Designing a minibinder for mitochondrial ATP synthase subunit delta'

How can a small helical protein grip a surface built largely from strands and loops? This site on the mitochondrial ATP synthase subunit delta' of flowering plants (Mesangiospermae) mixes aromatic and aliphatic side chains with hydroxyls and carboxylates. A binder has to cover the nonpolar groups without crowding them, and any polar group it takes out of water needs a new partner.

The target sequence is: MKPRPPTPASIPTKLTVNFVLPYKSEIDNKEVDMVIVPATTGQMGVLPGHVATITELKPGVLSVHEGNDVTKYFVSSGFAFVHANSVADIVAVEAVPVDQIDPSLVQKGLAEFTAKLGSASTDLEKAEAQIGVDVHSALNAALAG

The starting binder, 65 residues long, is: SAQIRRAFNKFMLKLKLIAKYVPPDYLEKFLKILIRLFEEKAREDPEFKEMVEILREFLEEVENQ

Predicted structure:
Amino acid sequence: MKPRPPTPASIPTKLTVNFVLPYKSEIDNKEVDMVIVPATTGQMGVLPGHVATITELKPGVLSVHEGNDVTKYFVSSGFAFVHANSVADIVAVEAVPVDQIDPSLVQKGLAEFTAKLGSASTDLEKAEAQIGVDVHSALNAALAG
Amino acid sequence: SAQIRRAFNKFMLKLKLIAKYVPPDYLEKFLKILIRLFEEKAREDPEFKEMVEILREFLEEVENQ
């Protein structure tokens, strides 16, 4: 006796995501529908079957889509390694859920690093201060609606 | 290319700034993941070999603490 053929609709291949920070694994081998990363070329959508690539992450919002759920992280610096086998490895120095960001602390940080940049004397001090300004400017942009 | 090397240098600067707050065993695992990912790219582009060397030197520093 032959069973009825299964419904022809099939679920597309999921994207497997690893999202790793120096102090924890934020996402570990989780199947999701899509990740949107703040790439140097703009927001880049990563779907199952995406071509293999490496991209720099700029300070900005990384979004993880699971059905109707979207989880947003602000990332300050990192890389997305997209592999041909529908795997994405995301590495970042820091990631913070966007809904946990305090706008008043962002404004204080922007003022602090702007002042630090203006008084920096060595190339290292200037680079560190510029990174702080860029991160806090991107935080402001992420919070603006 | 010069763009990816600048990105790597900024990433490493930020990573080194926070490294003192990261337990060495976690930082070690993170560096090993980075090395694996960059080594895969180094098979296609020799520029990544220099980045792998920098990561390995940092890993050795962490392992020797």

All structures here come from modelling, and every effect on binding is computed from them rather than measured. Each mutant is made from the running best, initially the starting design, and its changes carry forward only if it comes out ahead.

1. What happens when binder phenylalanine 30 changes to valine? Prediction: Predicted affinity falls sharply. Phe30, on the binder's second helix, lies against target Val20, Leu21, Pro22 and Val91, whereas valine reaches only Leu21 and Pro22. Binder Ile4 also loses target Phe79, and binder Phe11 loses target Ala92. The short side chain probably cannot span this nonpolar patch as the ring does.

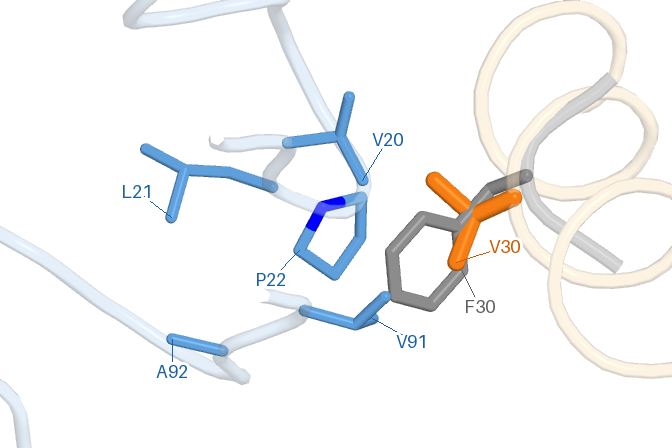
Binder phenylalanine 30 (gray) to valine (orange), with target Val20, Leu21, Pro22, Val91 and Ala92 in blue. Only one of the repeated predictions is pictured each time, with dashes for its possible hydrogen bonds; the description keeps to bonds found in a majority of the models.

2. How does the binder respond to changing phenylalanine 11 to leucine? Prediction: The mutant is expected to be a much weaker binder. From the first helix, Phe11 covers target Gly78, Phe79, Ala92 and Val93. Leucine keeps Phe79 and Val93 but misses the glycine and alanine. Such small residues leave room near the backbone, which a broad, flat ring seems to fill better.

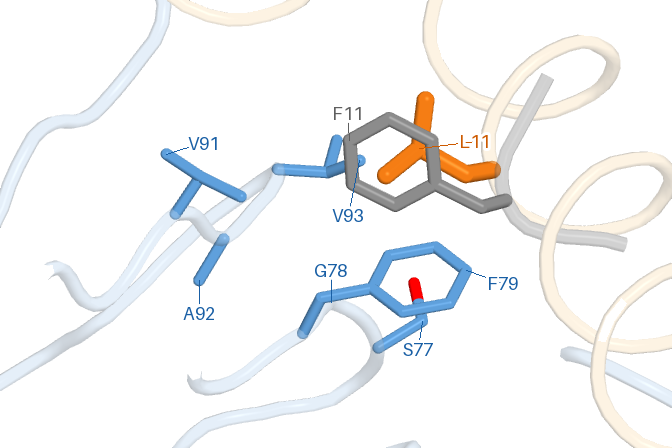
Binder phenylalanine 11 to leucine, beside target Gly78, Phe79, Ala92 and Val93.

3. What follows from changing binder phenylalanine 8 to methionine, leucine 13 to alanine and phenylalanine 38 to leucine? Prediction: This mutant comes out far behind in the prediction. Binder Phe38 touches target Phe79 and Phe81, but Leu38 keeps only Phe81. Binder Met8 settles against target Phe79, which Phe8 only grazes, and position 13 has no lasting contact either way. Elsewhere, binder Ile4 and Lys14 lose contacts while Leu17, Tyr21 and Leu34 gain them. Losing the ring at 38 is a plausible cause, though the changes cannot be separated.

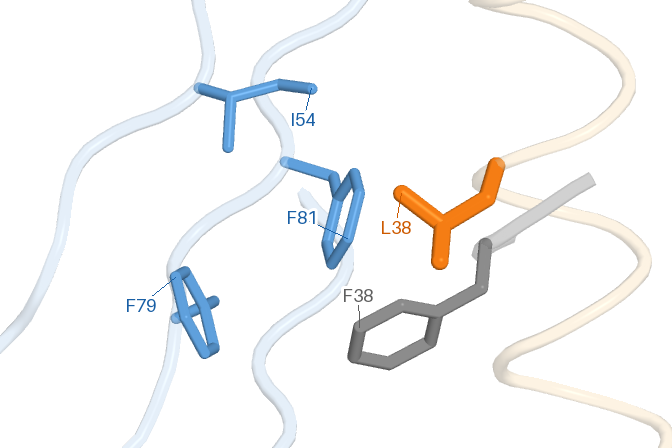
Binder phenylalanine 38 to leucine, with target Ile54, Phe79 and Phe81.

4. What is the effect of changing binder leucine 37 to phenylalanine? Prediction: The change is predicted to destabilize the complex greatly. Leu37, on the second helix, rests on target Phe81 and Asp89. Phenylalanine keeps both and adds target Val91, so the contacts do not explain the result. The rigid ring may fit awkwardly or shield the aspartate from water.

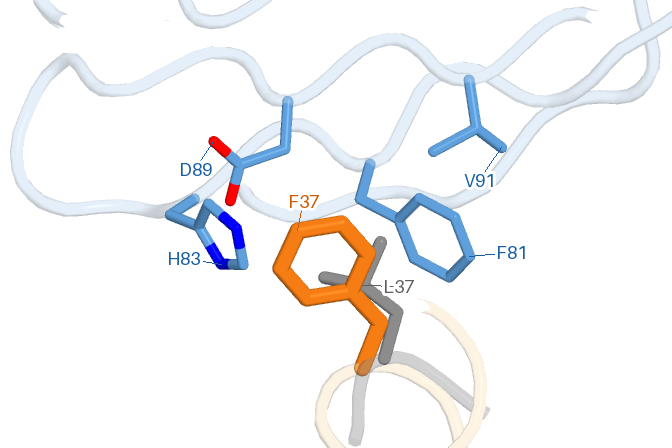
Binder leucine 37 to phenylalanine, near target Phe81, His83, Asp89 and Val91.

5. How does changing binder glutamate 40 to glutamine affect the complex? Prediction: Predicted affinity stays about level. Both side chains merely brush target His83 from the second helix, which suggests that the negative charge contributes little here. The starting design remains the running best.

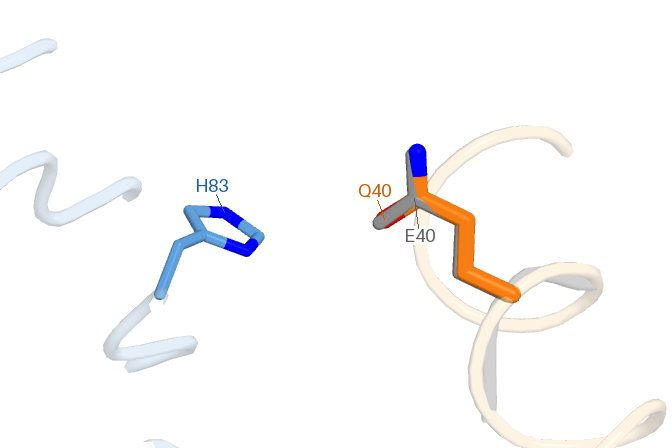
Binder glutamate 40 to glutamine, next to target His83.

6. What happens when binder lysine 14 changes to aspartate? Prediction: Predicted affinity rises. Lys14, on the first helix, lies against target Ser77 and Val93. Aspartate keeps the Val93 contact and forms a hydrogen bond to Ser77. Its short side chain apparently places a good hydrogen-bond acceptor where this target loop can use it. The mutant becomes the running best, and Asp14 carries forward.

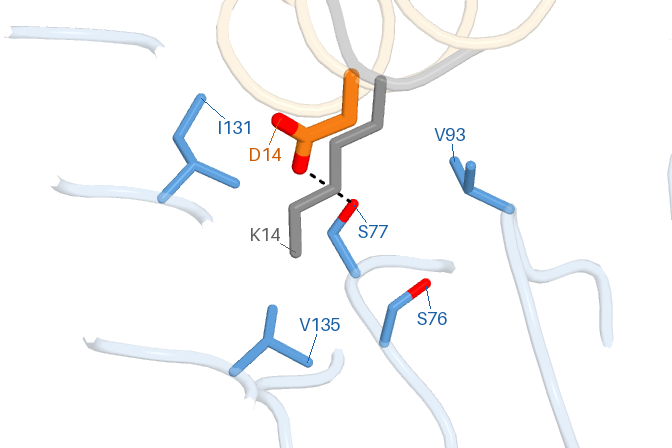
Binder lysine 14 to aspartate, among target Ser76, Ser77, Val93, Ile131 and Val135.

7. How does the binder fare on changing glutamine 3 to arginine, leucine 13 to isoleucine and leucine 17 to methionine? Prediction: It roughly ties with the running best in the prediction. Binder Gln3 hardly reaches target Glu56, while Arg3 lies against it and forms a salt bridge. Binder positions 13 and 17 make no sustained target contact before or after. The salt bridge brings no evident net gain, perhaps because water competes for both charges.

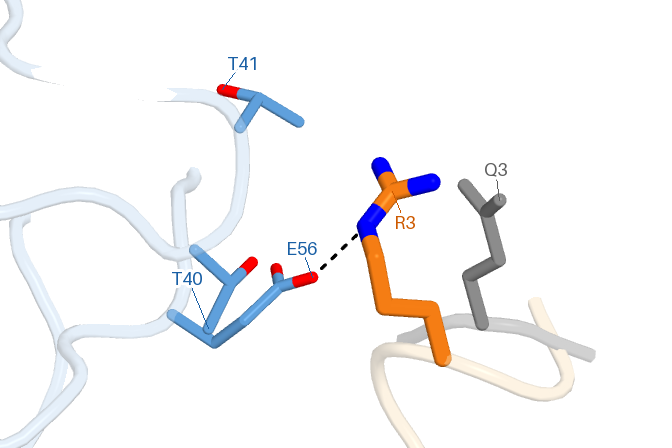
Binder glutamine 3 to arginine, with target Thr40, Thr41 and Glu56.

8. What does changing binder phenylalanine 38 to tyrosine do? Prediction: It is expected to hurt binding badly. The ring, on the second helix, keeps target Phe81 and gains Ile54 but loses Phe79, as leucine does in mutant 3. A hydroxyl is costly to bury without a partner, and accommodating it may pull the ring away from target Phe79.

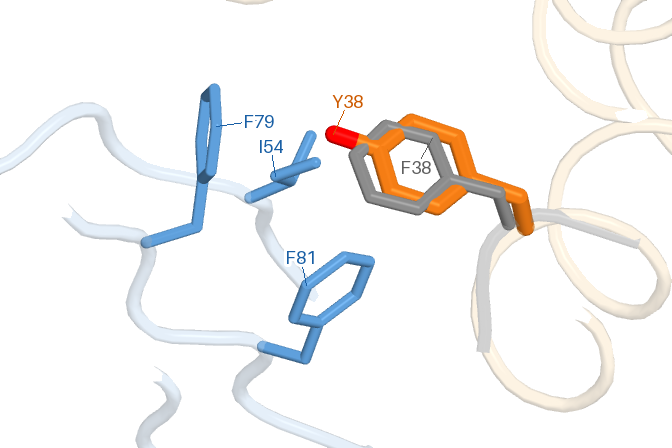
Binder phenylalanine 38 to tyrosine, beside target Ile54, Phe79 and Phe81.

9. What comes of changing binder isoleucine 4 to methionine? Prediction: Modelled binding is essentially unchanged. In the running best, Ile4 sits early in the first helix against target Ile54 and Phe79. Methionine retains both and also reaches target Glu56. Either hydrophobic side chain seems adequate, and Ile4 stays.

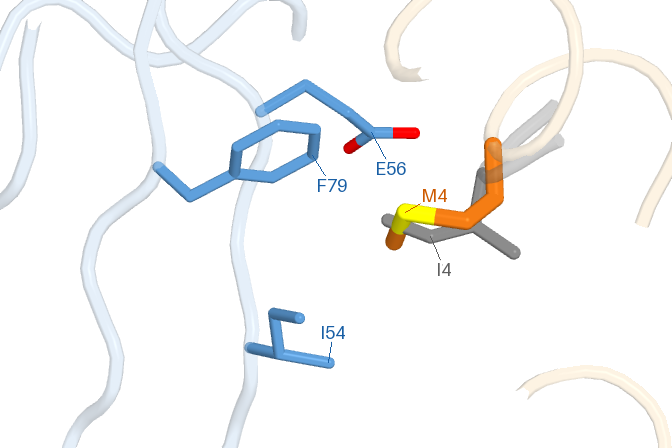
Binder isoleucine 4 to methionine, near target Ile54, Glu56 and Phe79.

10. How does changing binder leucine 17 to methionine work out on its own? Prediction: It is expected neither to help nor to hurt. Leu17, on the first helix, has no persistent partner, and methionine only skims target Ile131. So light a touch probably buries too little surface to matter.

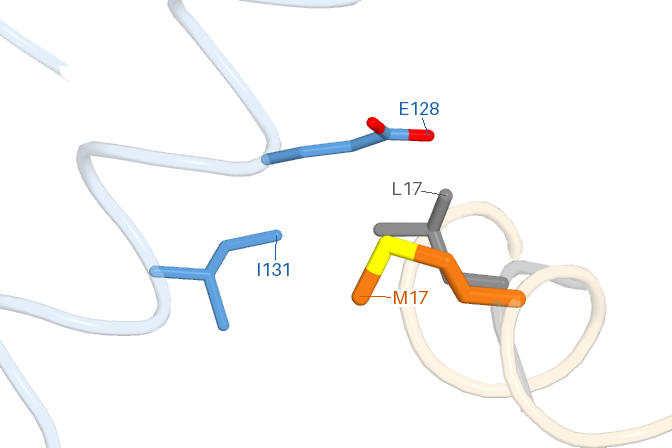
Binder leucine 17 to methionine, with target Glu128 and Ile131.

11. What results from changing binder glutamine 3 to arginine, isoleucine 18 to valine and glutamate 28 to isoleucine? Prediction: Predicted affinity hardly moves. Binder Arg3 again forms a salt bridge with target Glu56. Binder Ile18 touches target Pro22 and Val93, while Val18 touches Val93 and Glu94, which looks like an even trade. Binder position 28 does not engage the target steadily in either form.

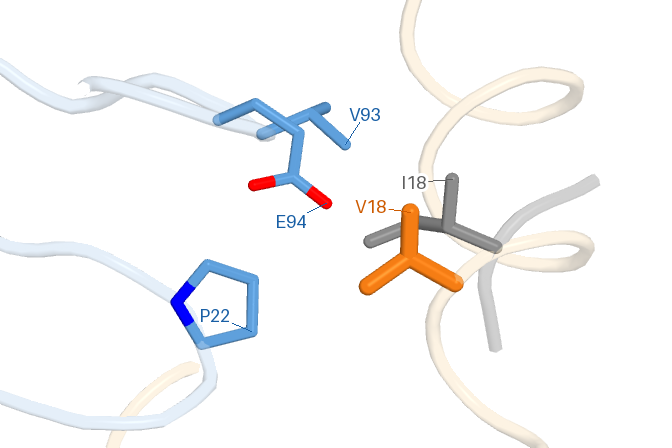
Binder isoleucine 18 to valine, beside target Pro22, Val93 and Glu94.

12. What happens when binder tyrosine 26 changes to serine? Prediction: The complex is predicted to be about as stable as before. Like the tyrosine, serine contacts target Tyr23 from the second helix, and binder Val22, in the preceding loop, now meets Tyr23 too. The binder's ring appears dispensable here, possibly because Val22 compensates.

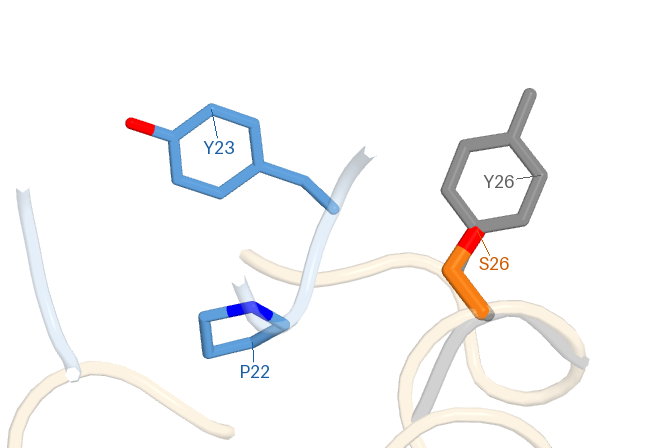
Binder tyrosine 26 to serine, next to target Pro22 and Tyr23.

13. What is the combined effect of changing binder alanine 7 to valine, phenylalanine 38 to tryptophan and lysine 41 to alanine? Prediction: The mutant comes out about even in the prediction. Binder Val7 keeps alanine's contacts with target Glu56 and Phe79. Binder Trp38 retains target Phe79 and Phe81 and adds Ile54. Binder Lys41 leans on target Ile54 and Phe81, whereas Ala41 only grazes Ile54. Binder Phe8 and Leu13 also pick up target Phe79 and Ile131, respectively. Tryptophan may be tolerated because, unlike leucine or tyrosine, it holds on to target Phe79, though gains and losses could also be cancelling.

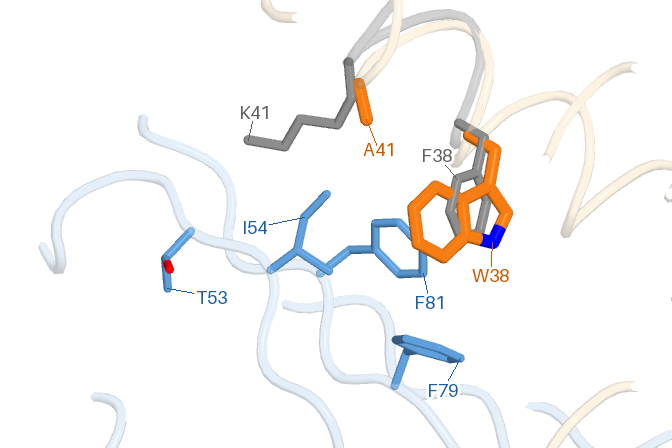
Binder phenylalanine 38 to tryptophan and lysine 41 to alanine, with target Thr53, Ile54, Phe79 and Phe81.

14. How does the binder fare on changing leucine 13 to isoleucine, leucine 17 to methionine and isoleucine 18 to valine? Prediction: It is expected to be a stronger binder. Binder positions 13 and 17, previously without steady partners, now reach the target's helical region: Ile13 meets target Leu124, Glu128 and Ile131, and Met17 meets target Phe113 and Glu128. Binder Val18 keeps target Val93 and trades Pro22 for Glu94. Binder Asp14 adds a hydrogen bond to target Ser76 and close contact with Ser77 and Ile131, although binder Phe11 loses target Ala92. Each change appears without net benefit in mutant 7, 10 or 11, so they seem to cooperate, perhaps because the smaller valine lets the first helix settle toward the target's helices. All three carry forward into the new running best.

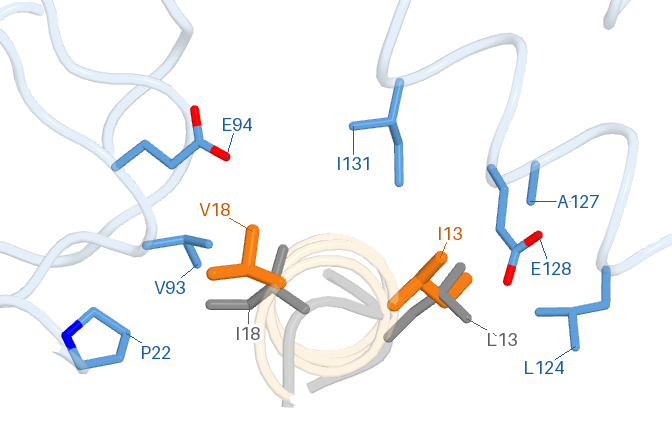
Binder isoleucine 18 to valine and leucine 13 to isoleucine, with target Pro22, Val93, Glu94, Leu124, Glu128 and Ile131.

15. What follows from changing binder lysine 10 to methionine, isoleucine 13 to alanine and glutamate 40 to tyrosine? Prediction: Predicted affinity falls. Binder Ala13 gives up isoleucine's contacts with target Leu124, Glu128 and Ile131, and binder Asp14 loses its hydrogen bond to target Ser76 and its snug fit against Ser77. Binder position 10 swaps a glancing touch on target Ile131 for one on Ser77, while position 40 loses its faint contact with target His83. Shortening residue 13 is the likeliest cause, but that change is not tested alone.

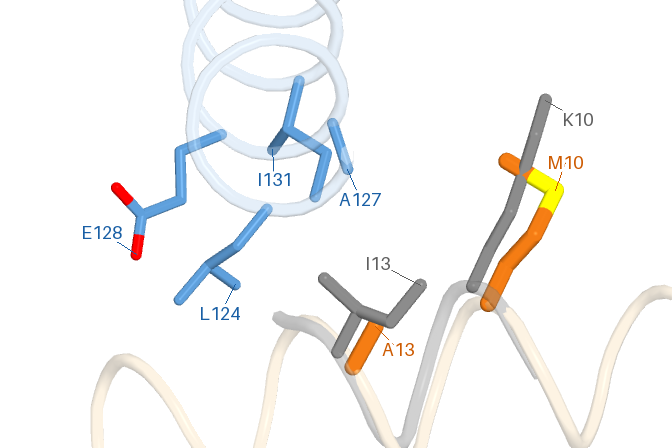
Binder isoleucine 13 to alanine and lysine 10 to methionine, near target Leu124, Ala127, Glu128 and Ile131.

16. What results from changing binder aspartate 14 to leucine, tyrosine 26 to valine and phenylalanine 30 to methionine? Prediction: The mutant comes out far behind in the prediction. In the running best, binder Asp14 hydrogen-bonds to target Ser76 and Ser77, binder Tyr26 rests on target Tyr23, and binder Phe30 covers the patch around target Val20. The mutant cannot be placed reliably on the target, so its contacts are unknown. Leucine's side chain cannot form hydrogen bonds and methionine lacks a ring. Either loss could matter, but no single change can be blamed.

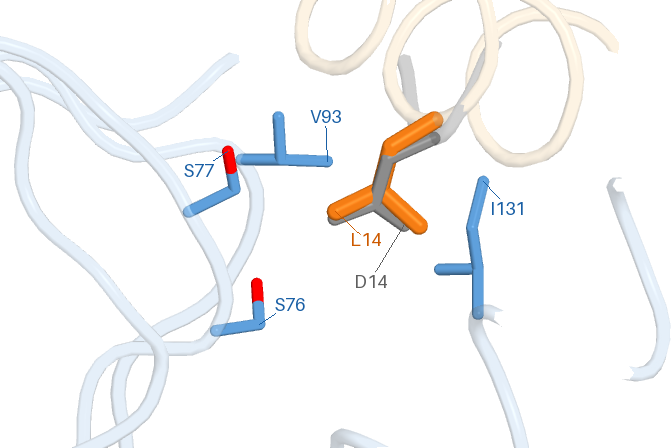
Binder aspartate 14 to leucine, with target Ser76, Ser77, Val93 and Ile131.

The overall best is mutant 14, which differs from the start by leucine 13 to isoleucine, lysine 14 to aspartate, leucine 17 to methionine and isoleucine 18 to valine. It comes out far ahead of the starting design in the prediction, and its interface is modelled with confidence.

Its sequence is: SAQIRRAFNKFMIDLKMVAKYVPPDYLEKFLKILIRLFEEKAREDPEFKEMVEILREFLEEVENQ

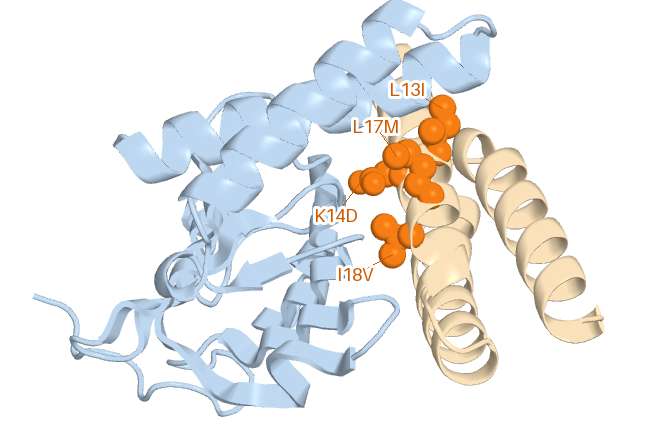
The whole final complex, with the target in pale blue, the binder in pale orange and the side chains that differ from the start as orange spheres.

Against this target, the predictions favor an aromatic center: binder Phe11 over target Gly78, Phe79 and Val93, binder Phe30 across target Val20, Leu21, Pro22 and Val91, and binder Phe38 against target Phe79 and Phe81. Beside it they favor aspartate at binder position 14, hydrogen-bonded to target Ser76 and Ser77, and the nonpolar binder residues Ile13, Met17 and Val18 as a set, which extends the interface onto the target's helices. Binder positions 3, 4, 26 and 40 appear more forgiving, and tryptophan at 38 is tolerated in the combination tried.

The predictions argue against shrinking the binder's rings at 11 or 30, adding a hydroxyl at 38 and replacing Leu37 with phenylalanine. Less certainly, since the evidence comes from combined changes, they also disfavor leucine at 14 or 38, alanine at 13 and methionine at 30.